Researcher: The target is the tail tube GTA-gp10-like protein from Defluviimonas denitrificans.

Target sequence: MASFFREIMIAWKGVDYPVTASMRLLQRIESRGISLPSMVTNILRGEAQTSHMAYALWVLLVSAGADGVTEEEIYAVLMGASPEEIGPLRDGLILALSPAEIDGKKTDASD

Starting minibinder: SYEDFEDPPLLEKIVKIAAKYVKKEGMDYLNLSEKSLDEALEFLEKYYKDKIDDPEGKEAYELVQKIKKDPDLRRFFRYGIQIYIIVYLQ

The predicted pose of the binder on its target:
Amino acid sequence: MASFFREIMIAWKGVDYPVTASMRLLQRIESRGISLPSMVTNILRGEAQTSHMAYALWVLLVSAGADGVTEEEIYAVLMGASPEEIGPLRDGLILALSPAEIDGKKTDASD
Amino acid sequence: SYEDFEDPPLLEKIVKIAAKYVKKEGMDYLNLSEKSLDEALEFLEKYYKDKIDDPEGKEAYELVQKIKKDPDLRRFFRYGIQIYIIVYLQ
């Protein structure tokens, strides 16, 4: 079945992983006590908790075949990375969690 | 519970229509209550009941009824509304 969520390529350590979210993956992320709507809002504001982003990215990357990746590794990258390294991960996370109809009203910081 | 809906383009359309309604009514979409979700589903039910003579309208009406009855579909639909507003209607 064509998905409500689009396939998003998320690059991790030079490898592109084809991530497609699903209700099951969203429920797994939420089982850690993460409110996905609040997390997405905070990411767009530059205020997201690093631990929430790391877990969400981990769930998605493992689902796409990144079996050797750990939540701790992702957390460490997010905490220590330059904007150039973090931006693609944040953008990929937002897009993966968003409905497929996305030519986006993704808001620039000026908006 | 379902992993995907039966007709993703139709579901996307219904989510978009519901999201616009939720935002227009000033509902607390970050904490969309079961009551508010019921109101949005009731709006869709009325909206599509007037369109059941059209095959897409009939299919949409039936999908709304299915969503109302299934707790997992309700949760997913609520999420769809919330994210659509957050990402696209700000």

Modeller: All structures and outcomes here are computed predictions, not measurements.

Researcher: The first candidate has Y2W and I86F. The binder's loop residue Tyr2 grazes target Met23, and its Ile86, in helix 4, rests on target Pro37. Would the pair be expected to raise or lower binding?

Modeller: Lower it, most likely. The model cannot place this binder reliably, so no contacts explain the drop. The starting design remains the baseline.

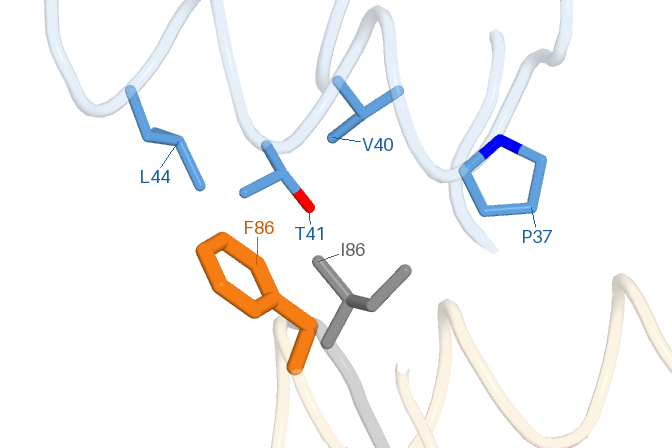
I86F near target Pro37, Val40, Thr41 and Leu44, with the old side chain gray, the new one orange and target residues blue. Dashes in these pictures mark polar contacts in a single prediction; the description keeps to bonds found in a majority of the models.

Researcher: Binder Tyr79, in helix 4, touches target Phe5, Leu26 and Leu36 and hydrogen-bonds to the backbone of Leu97. Is Y79L harmful or helpful?

Modeller: Harmful, apparently, and the predicted placement is uncertain. Leucine lacks both the ring and the hydroxyl, so it probably gives up packing and the hydrogen bond.

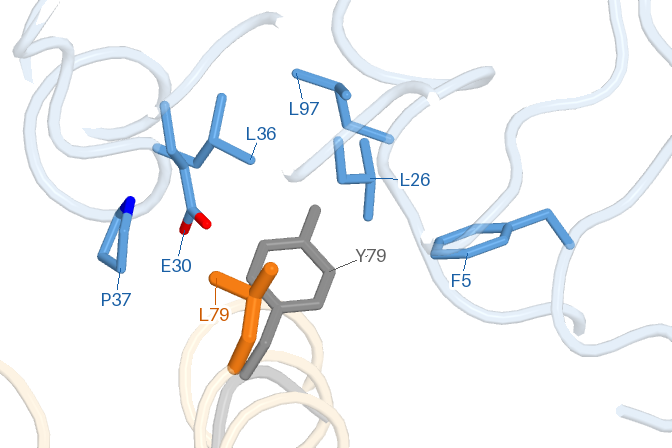
Y79L among target Phe5, Leu26, Leu36 and Leu97.

Researcher: In binder helix 4, Asp72 contacts target Met23, and Arg75 just brushes target Gln27. Which way does binding move with D72E and R75W?

Modeller: Upward: predicted binding improves greatly, and this becomes the baseline. Glu72 still meets Met23, while Trp75 lies against target Met23, Leu26 and Gln27. Its broad ring plausibly buries this largely nonpolar patch, though this candidate alone cannot separate the edits.

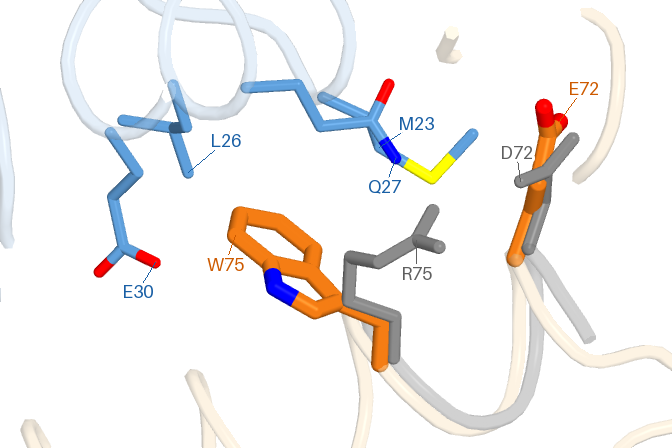
R75W and D72E beside target Met23, Leu26, Gln27 and Glu30.

Researcher: Binder Ile83, also in helix 4, touches target Pro37, Val40, Ser98 and Pro99. Is it true that I83M would leave binding unaffected?

Modeller: No, binding is predicted to rise, and the edit joins the baseline. Met83 trades Ser98 for target Leu97 and keeps the rest. A flexible, unbranched chain may fit this hydrophobic site better.

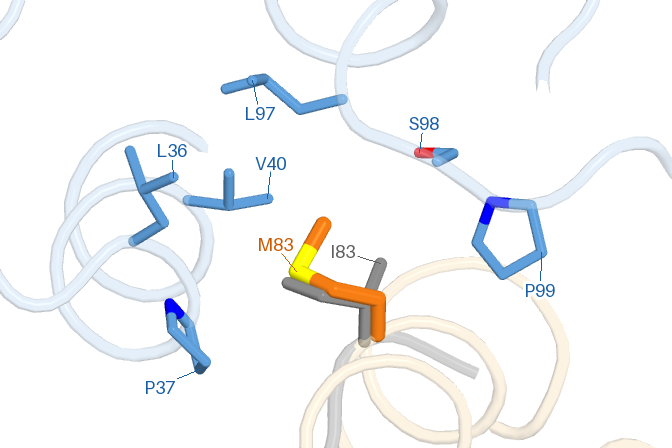
I83M among target Pro37, Val40, Leu97, Ser98 and Pro99.

Researcher: On the same helix, Phe76 sits against target Phe4, Phe5 and Met23. Is F76L worth synthesizing for tighter binding?

Modeller: Probably not; predicted binding looks unchanged, so Phe76 stays. Leu76 loses Met23 but keeps both phenylalanines, suggesting that a smaller hydrophobe does most of the job.

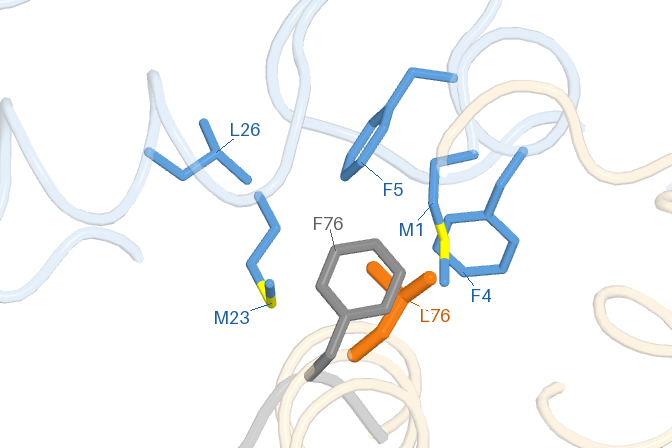
F76L beside target Phe4, Phe5 and Met23.

Researcher: Binder Glu72 touches target Met23. Tyr88, at the end of helix 4, hydrogen-bonds to target Arg6 and the Pro99 backbone, and lies against Pro99 and Glu101. Would E72F with Y88K raise or lower binding?

Modeller: Lower it, the prediction says. Phe72 adds target Gln27, but Lys88 loses the tyrosine's contacts and brings a positive charge near Arg6. That could be the cost, although neither edit is isolated.

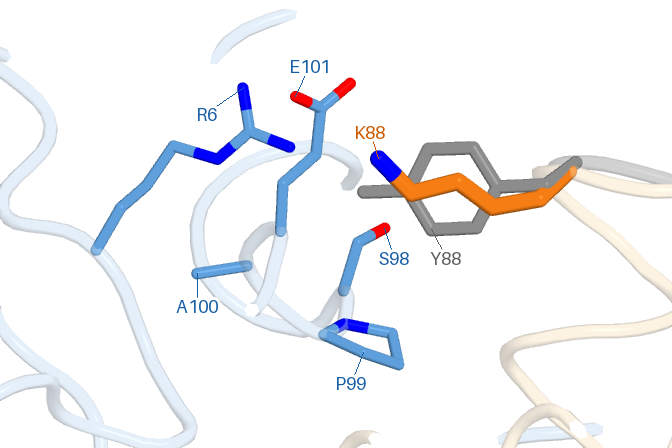
Y88K near target Arg6, Pro99 and Glu101.

Researcher: Lys16, in binder helix 1, forms a salt bridge with target Asp103, and Gln82, in helix 4, touches target Pro37. Is K16D with Q82M harmful or helpful?

Modeller: Harmful, as modelled. Met82 keeps Pro37, while Asp16 loses the bridge and meets target Ile102. An acid may be unwelcome beside this acidic target loop, but Q82M could share the blame.

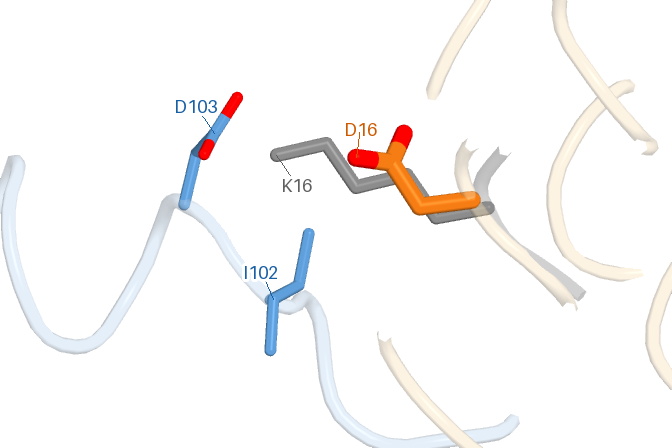
K16D beside target Ile102 and Asp103.

Researcher: Binder Leu11, in helix 1, leans on target Phe4. What is the direction of any change with L11M?

Modeller: No directional change is predicted, so the baseline stands. Met11 also contacts Phe4, and either hydrophobe seems adequate.

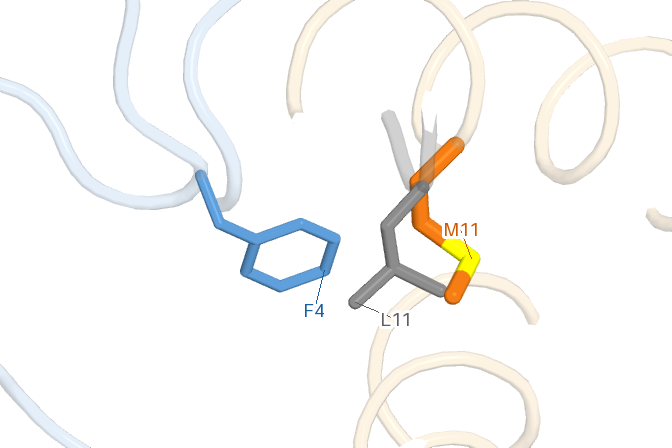
L11M beside target Phe4.

Researcher: Binder Lys16 pairs with target Asp103, and binder Tyr88 engages target Arg6, Pro99 and Glu101. Would K16A with Y88L leave binding unaffected?

Modeller: Yes, essentially unaffected in the prediction, and neither edit is kept. Ala16 has no consistent partner, and the binder shifts, bringing its Leu88 and Val87 onto target Ile102. New hydrophobic packing may offset the lost polar bonds.

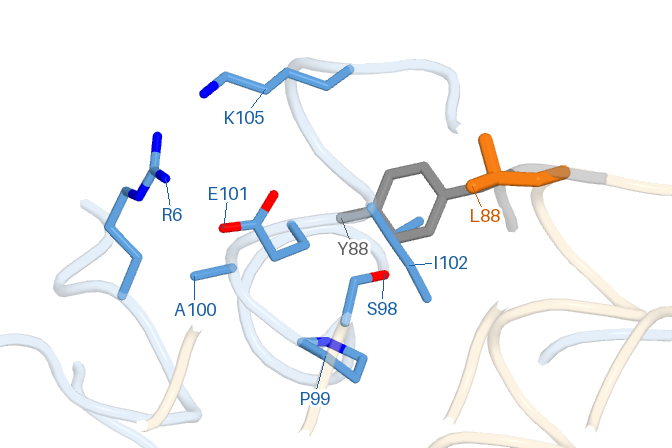
Y88L near target Arg6, Pro99, Glu101 and Ile102.

Researcher: Binder Trp75 covers target Met23, Leu26 and Gln27. Is the reversal, W75R, worth synthesizing?

Modeller: No, it is predicted to bind far worse. Arg75 forms a salt bridge with target Glu30, which apparently cannot replace the ring's packing. Since Glu72 is still present, this singles out tryptophan as the likely source of the earlier gain.

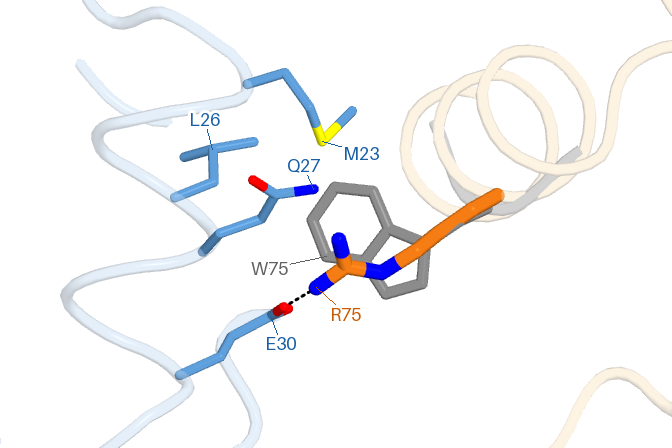
W75R beside target Met23, Leu26, Gln27 and Glu30.

Researcher: Binder Tyr2 now rests on target Met23, and binder Met83 nestles among target Pro37, Val40, Leu97 and Pro99. Would Y2W with M83G be expected to raise or lower binding?

Modeller: Lower it sharply, most likely. No trustworthy placement emerges, so there are no contacts to read. Glycine would vacate the hydrophobic site and could loosen the helix, but Y2W appears in both this and the first candidate and may contribute.

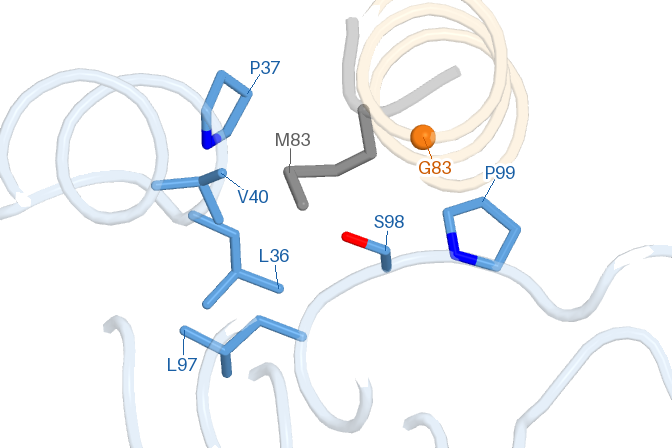
M83G among target Pro37, Val40, Leu97 and Pro99.

Researcher: In binder helix 4, Glu72 contacts target Met23, and Gly80 scarcely reaches target Phe4 and Pro99. Is E72F with G80F harmful or helpful?

Modeller: Very harmful, by the prediction. Phe72 keeps Met23 and Phe80 meets target Phe4, Phe5 and Pro99, but binder Glu12 loses Phe4. The added ring at 80 may crowd a tight space, though the contacts do not establish that, and E72F may matter too.

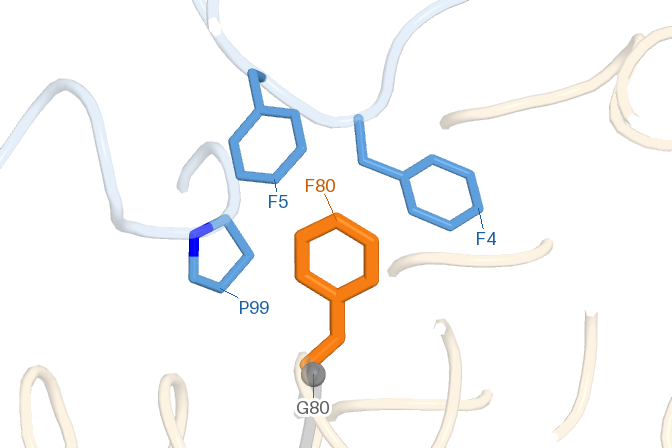
G80F beside target Phe4, Phe5 and Pro99.

Researcher: Binder Tyr79 touches target Phe5, Leu26, Leu36 and Pro37 and bonds to the Leu97 backbone; binder Ile86 also touches Pro37. Which way does binding go with Y79N and I86L?

Modeller: Downward: predicted binding deteriorates. Leu86 adds target Val40, but Asn79 only skims its neighbours and loses the hydrogen bond. Together with Y79L, this suggests that shorter side chains cannot fill the tyrosine's site.

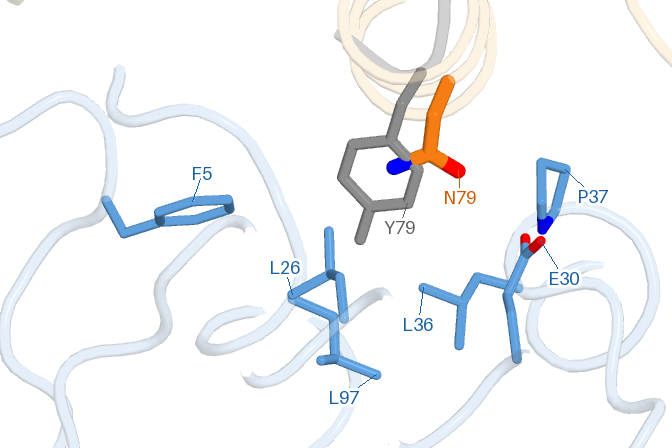
Y79N among target Phe5, Leu26, Leu36, Pro37 and Leu97.

Researcher: In binder helix 1, Glu12 touches target Phe4 and Ile102, and Lys16 pairs with target Asp103. Is it true that E12L with K16Y would leave binding unaffected?

Modeller: No, computed binding rises, and both edits enter the baseline. Leu12 adds target Ala100. Tyr16 lies along target Ile102, Gly104, Thr107 and Asp108, hydrogen-bonding to the last. Binder Lys20, Tyr47 and Tyr84 also gain polar bonds to target Asp108, Asp111 and the Ile102 backbone, respectively. Together, the less polar side chains may help the target's tail settle against the binder.

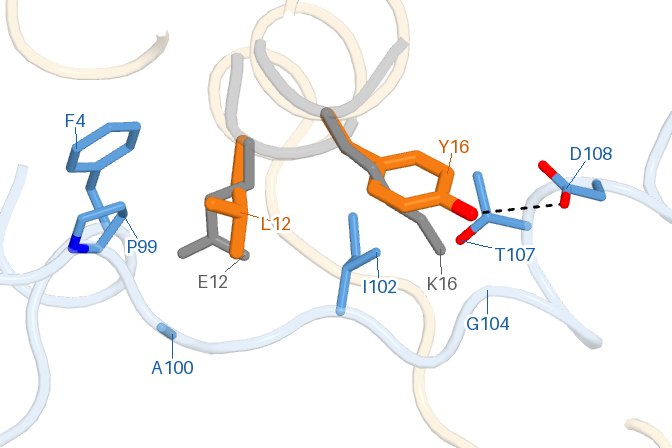
E12L and K16Y near target Phe4, Ala100, Ile102 and Asp108.

Researcher: Binder Trp75 still covers target Met23, Leu26 and Gln27, while binder Tyr88 engages target Arg6 and Pro99 through Glu101. Is W75R with Y88K worth synthesizing?

Modeller: No, binding is expected to be much weaker. Arg75 finds no stable contact, and Lys88 exchanges the tyrosine's interactions for a salt bridge with Glu101. Losing tryptophan was very costly alone, so the lysine's share is unclear.

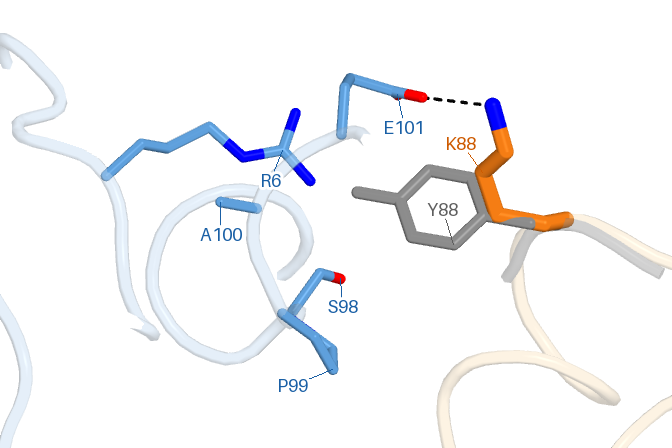
Y88K beside target Arg6, Pro99, Ala100 and Glu101.

Researcher: Binder Glu72 now only grazes target Met23 and Gln27, as binder Gly80 does target Phe4 and Pro99. Would E72P with G80A raise or lower binding?

Modeller: Neither; modelled binding stays about level, and the baseline holds. Pro72 brushes Met23, and Ala80 rests on Phe4. There seems to be room for a methyl group at 80.

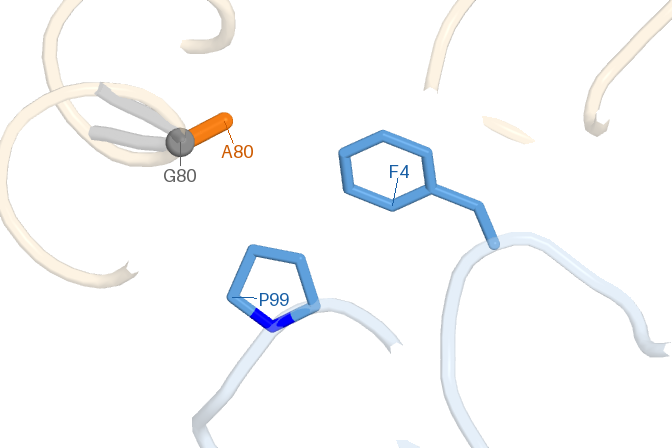
G80A beside target Phe4 and Pro99.

Researcher: In the binder's loops, Phe5 has no lasting target contact and Leu30 touches target Thr41. Is F5L with L30T harmful or helpful?

Modeller: Neither, by the prediction, so they are not kept. Leu5 also lacks a partner, and Thr30 lightly meets target Pro37, Ser38 and Thr41. Both positions look peripheral.

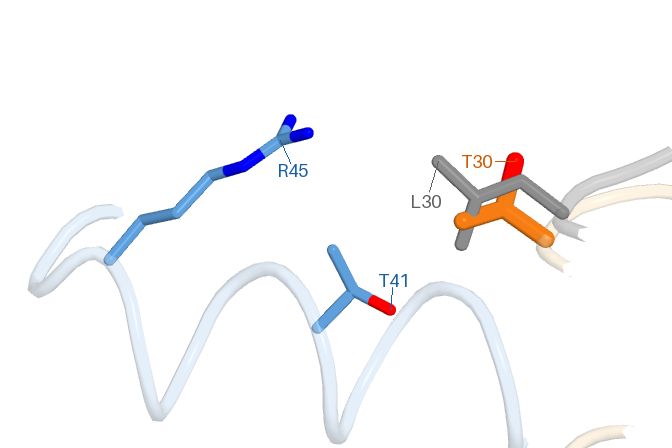
L30T near target Thr41 and Arg45.

Researcher: Which design is best overall?

Modeller: The one carrying E12L, K16Y, D72E, R75W and I83M. It is predicted to bind far better than the start, with a confidently modelled interface.

Final sequence: SYEDFEDPPLLLKIVYIAAKYVKKEGMDYLNLSEKSLDEALEFLEKYYKDKIDDPEGKEAYELVQKIKKDPELRWFFRYGIQMYIIVYLQ

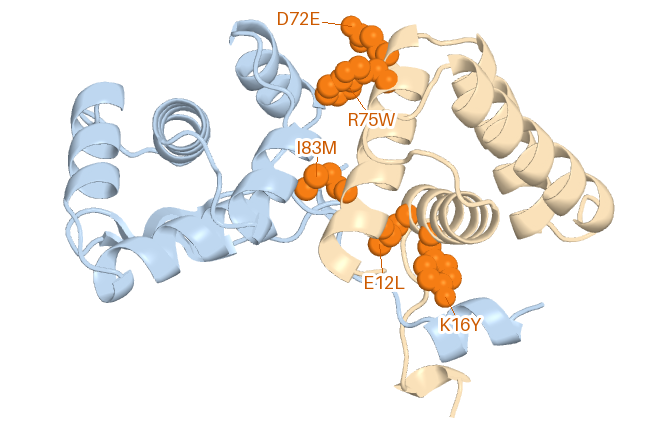
The final complex, with the target pale blue, the binder pale orange and side chains that differ from the start as orange spheres.

Researcher: What does this target want from a binder?

Modeller: The predictions favor large, mostly nonpolar side chains along binder helix 4: tryptophan at 75 over target Met23, Leu26 and Gln27, tyrosine at 79 reaching the target's Leu97 backbone, and methionine at 83 among target Pro37, Val40, Leu97 and Pro99. On helix 1, they favor Leu12 and Tyr16 together against the target's tail.

Binder positions 11 and 76 tolerate another hydrophobe. Tyrosine suits 88, although leucine is tolerated alongside K16A. The predictions argue against arginine at 75 and shorter residues at 79, and, less certainly because the edits were paired, against bulk at 80, glycine at 83, lysine at 88, aspartate at 16, phenylalanine at 72 and tryptophan at 2.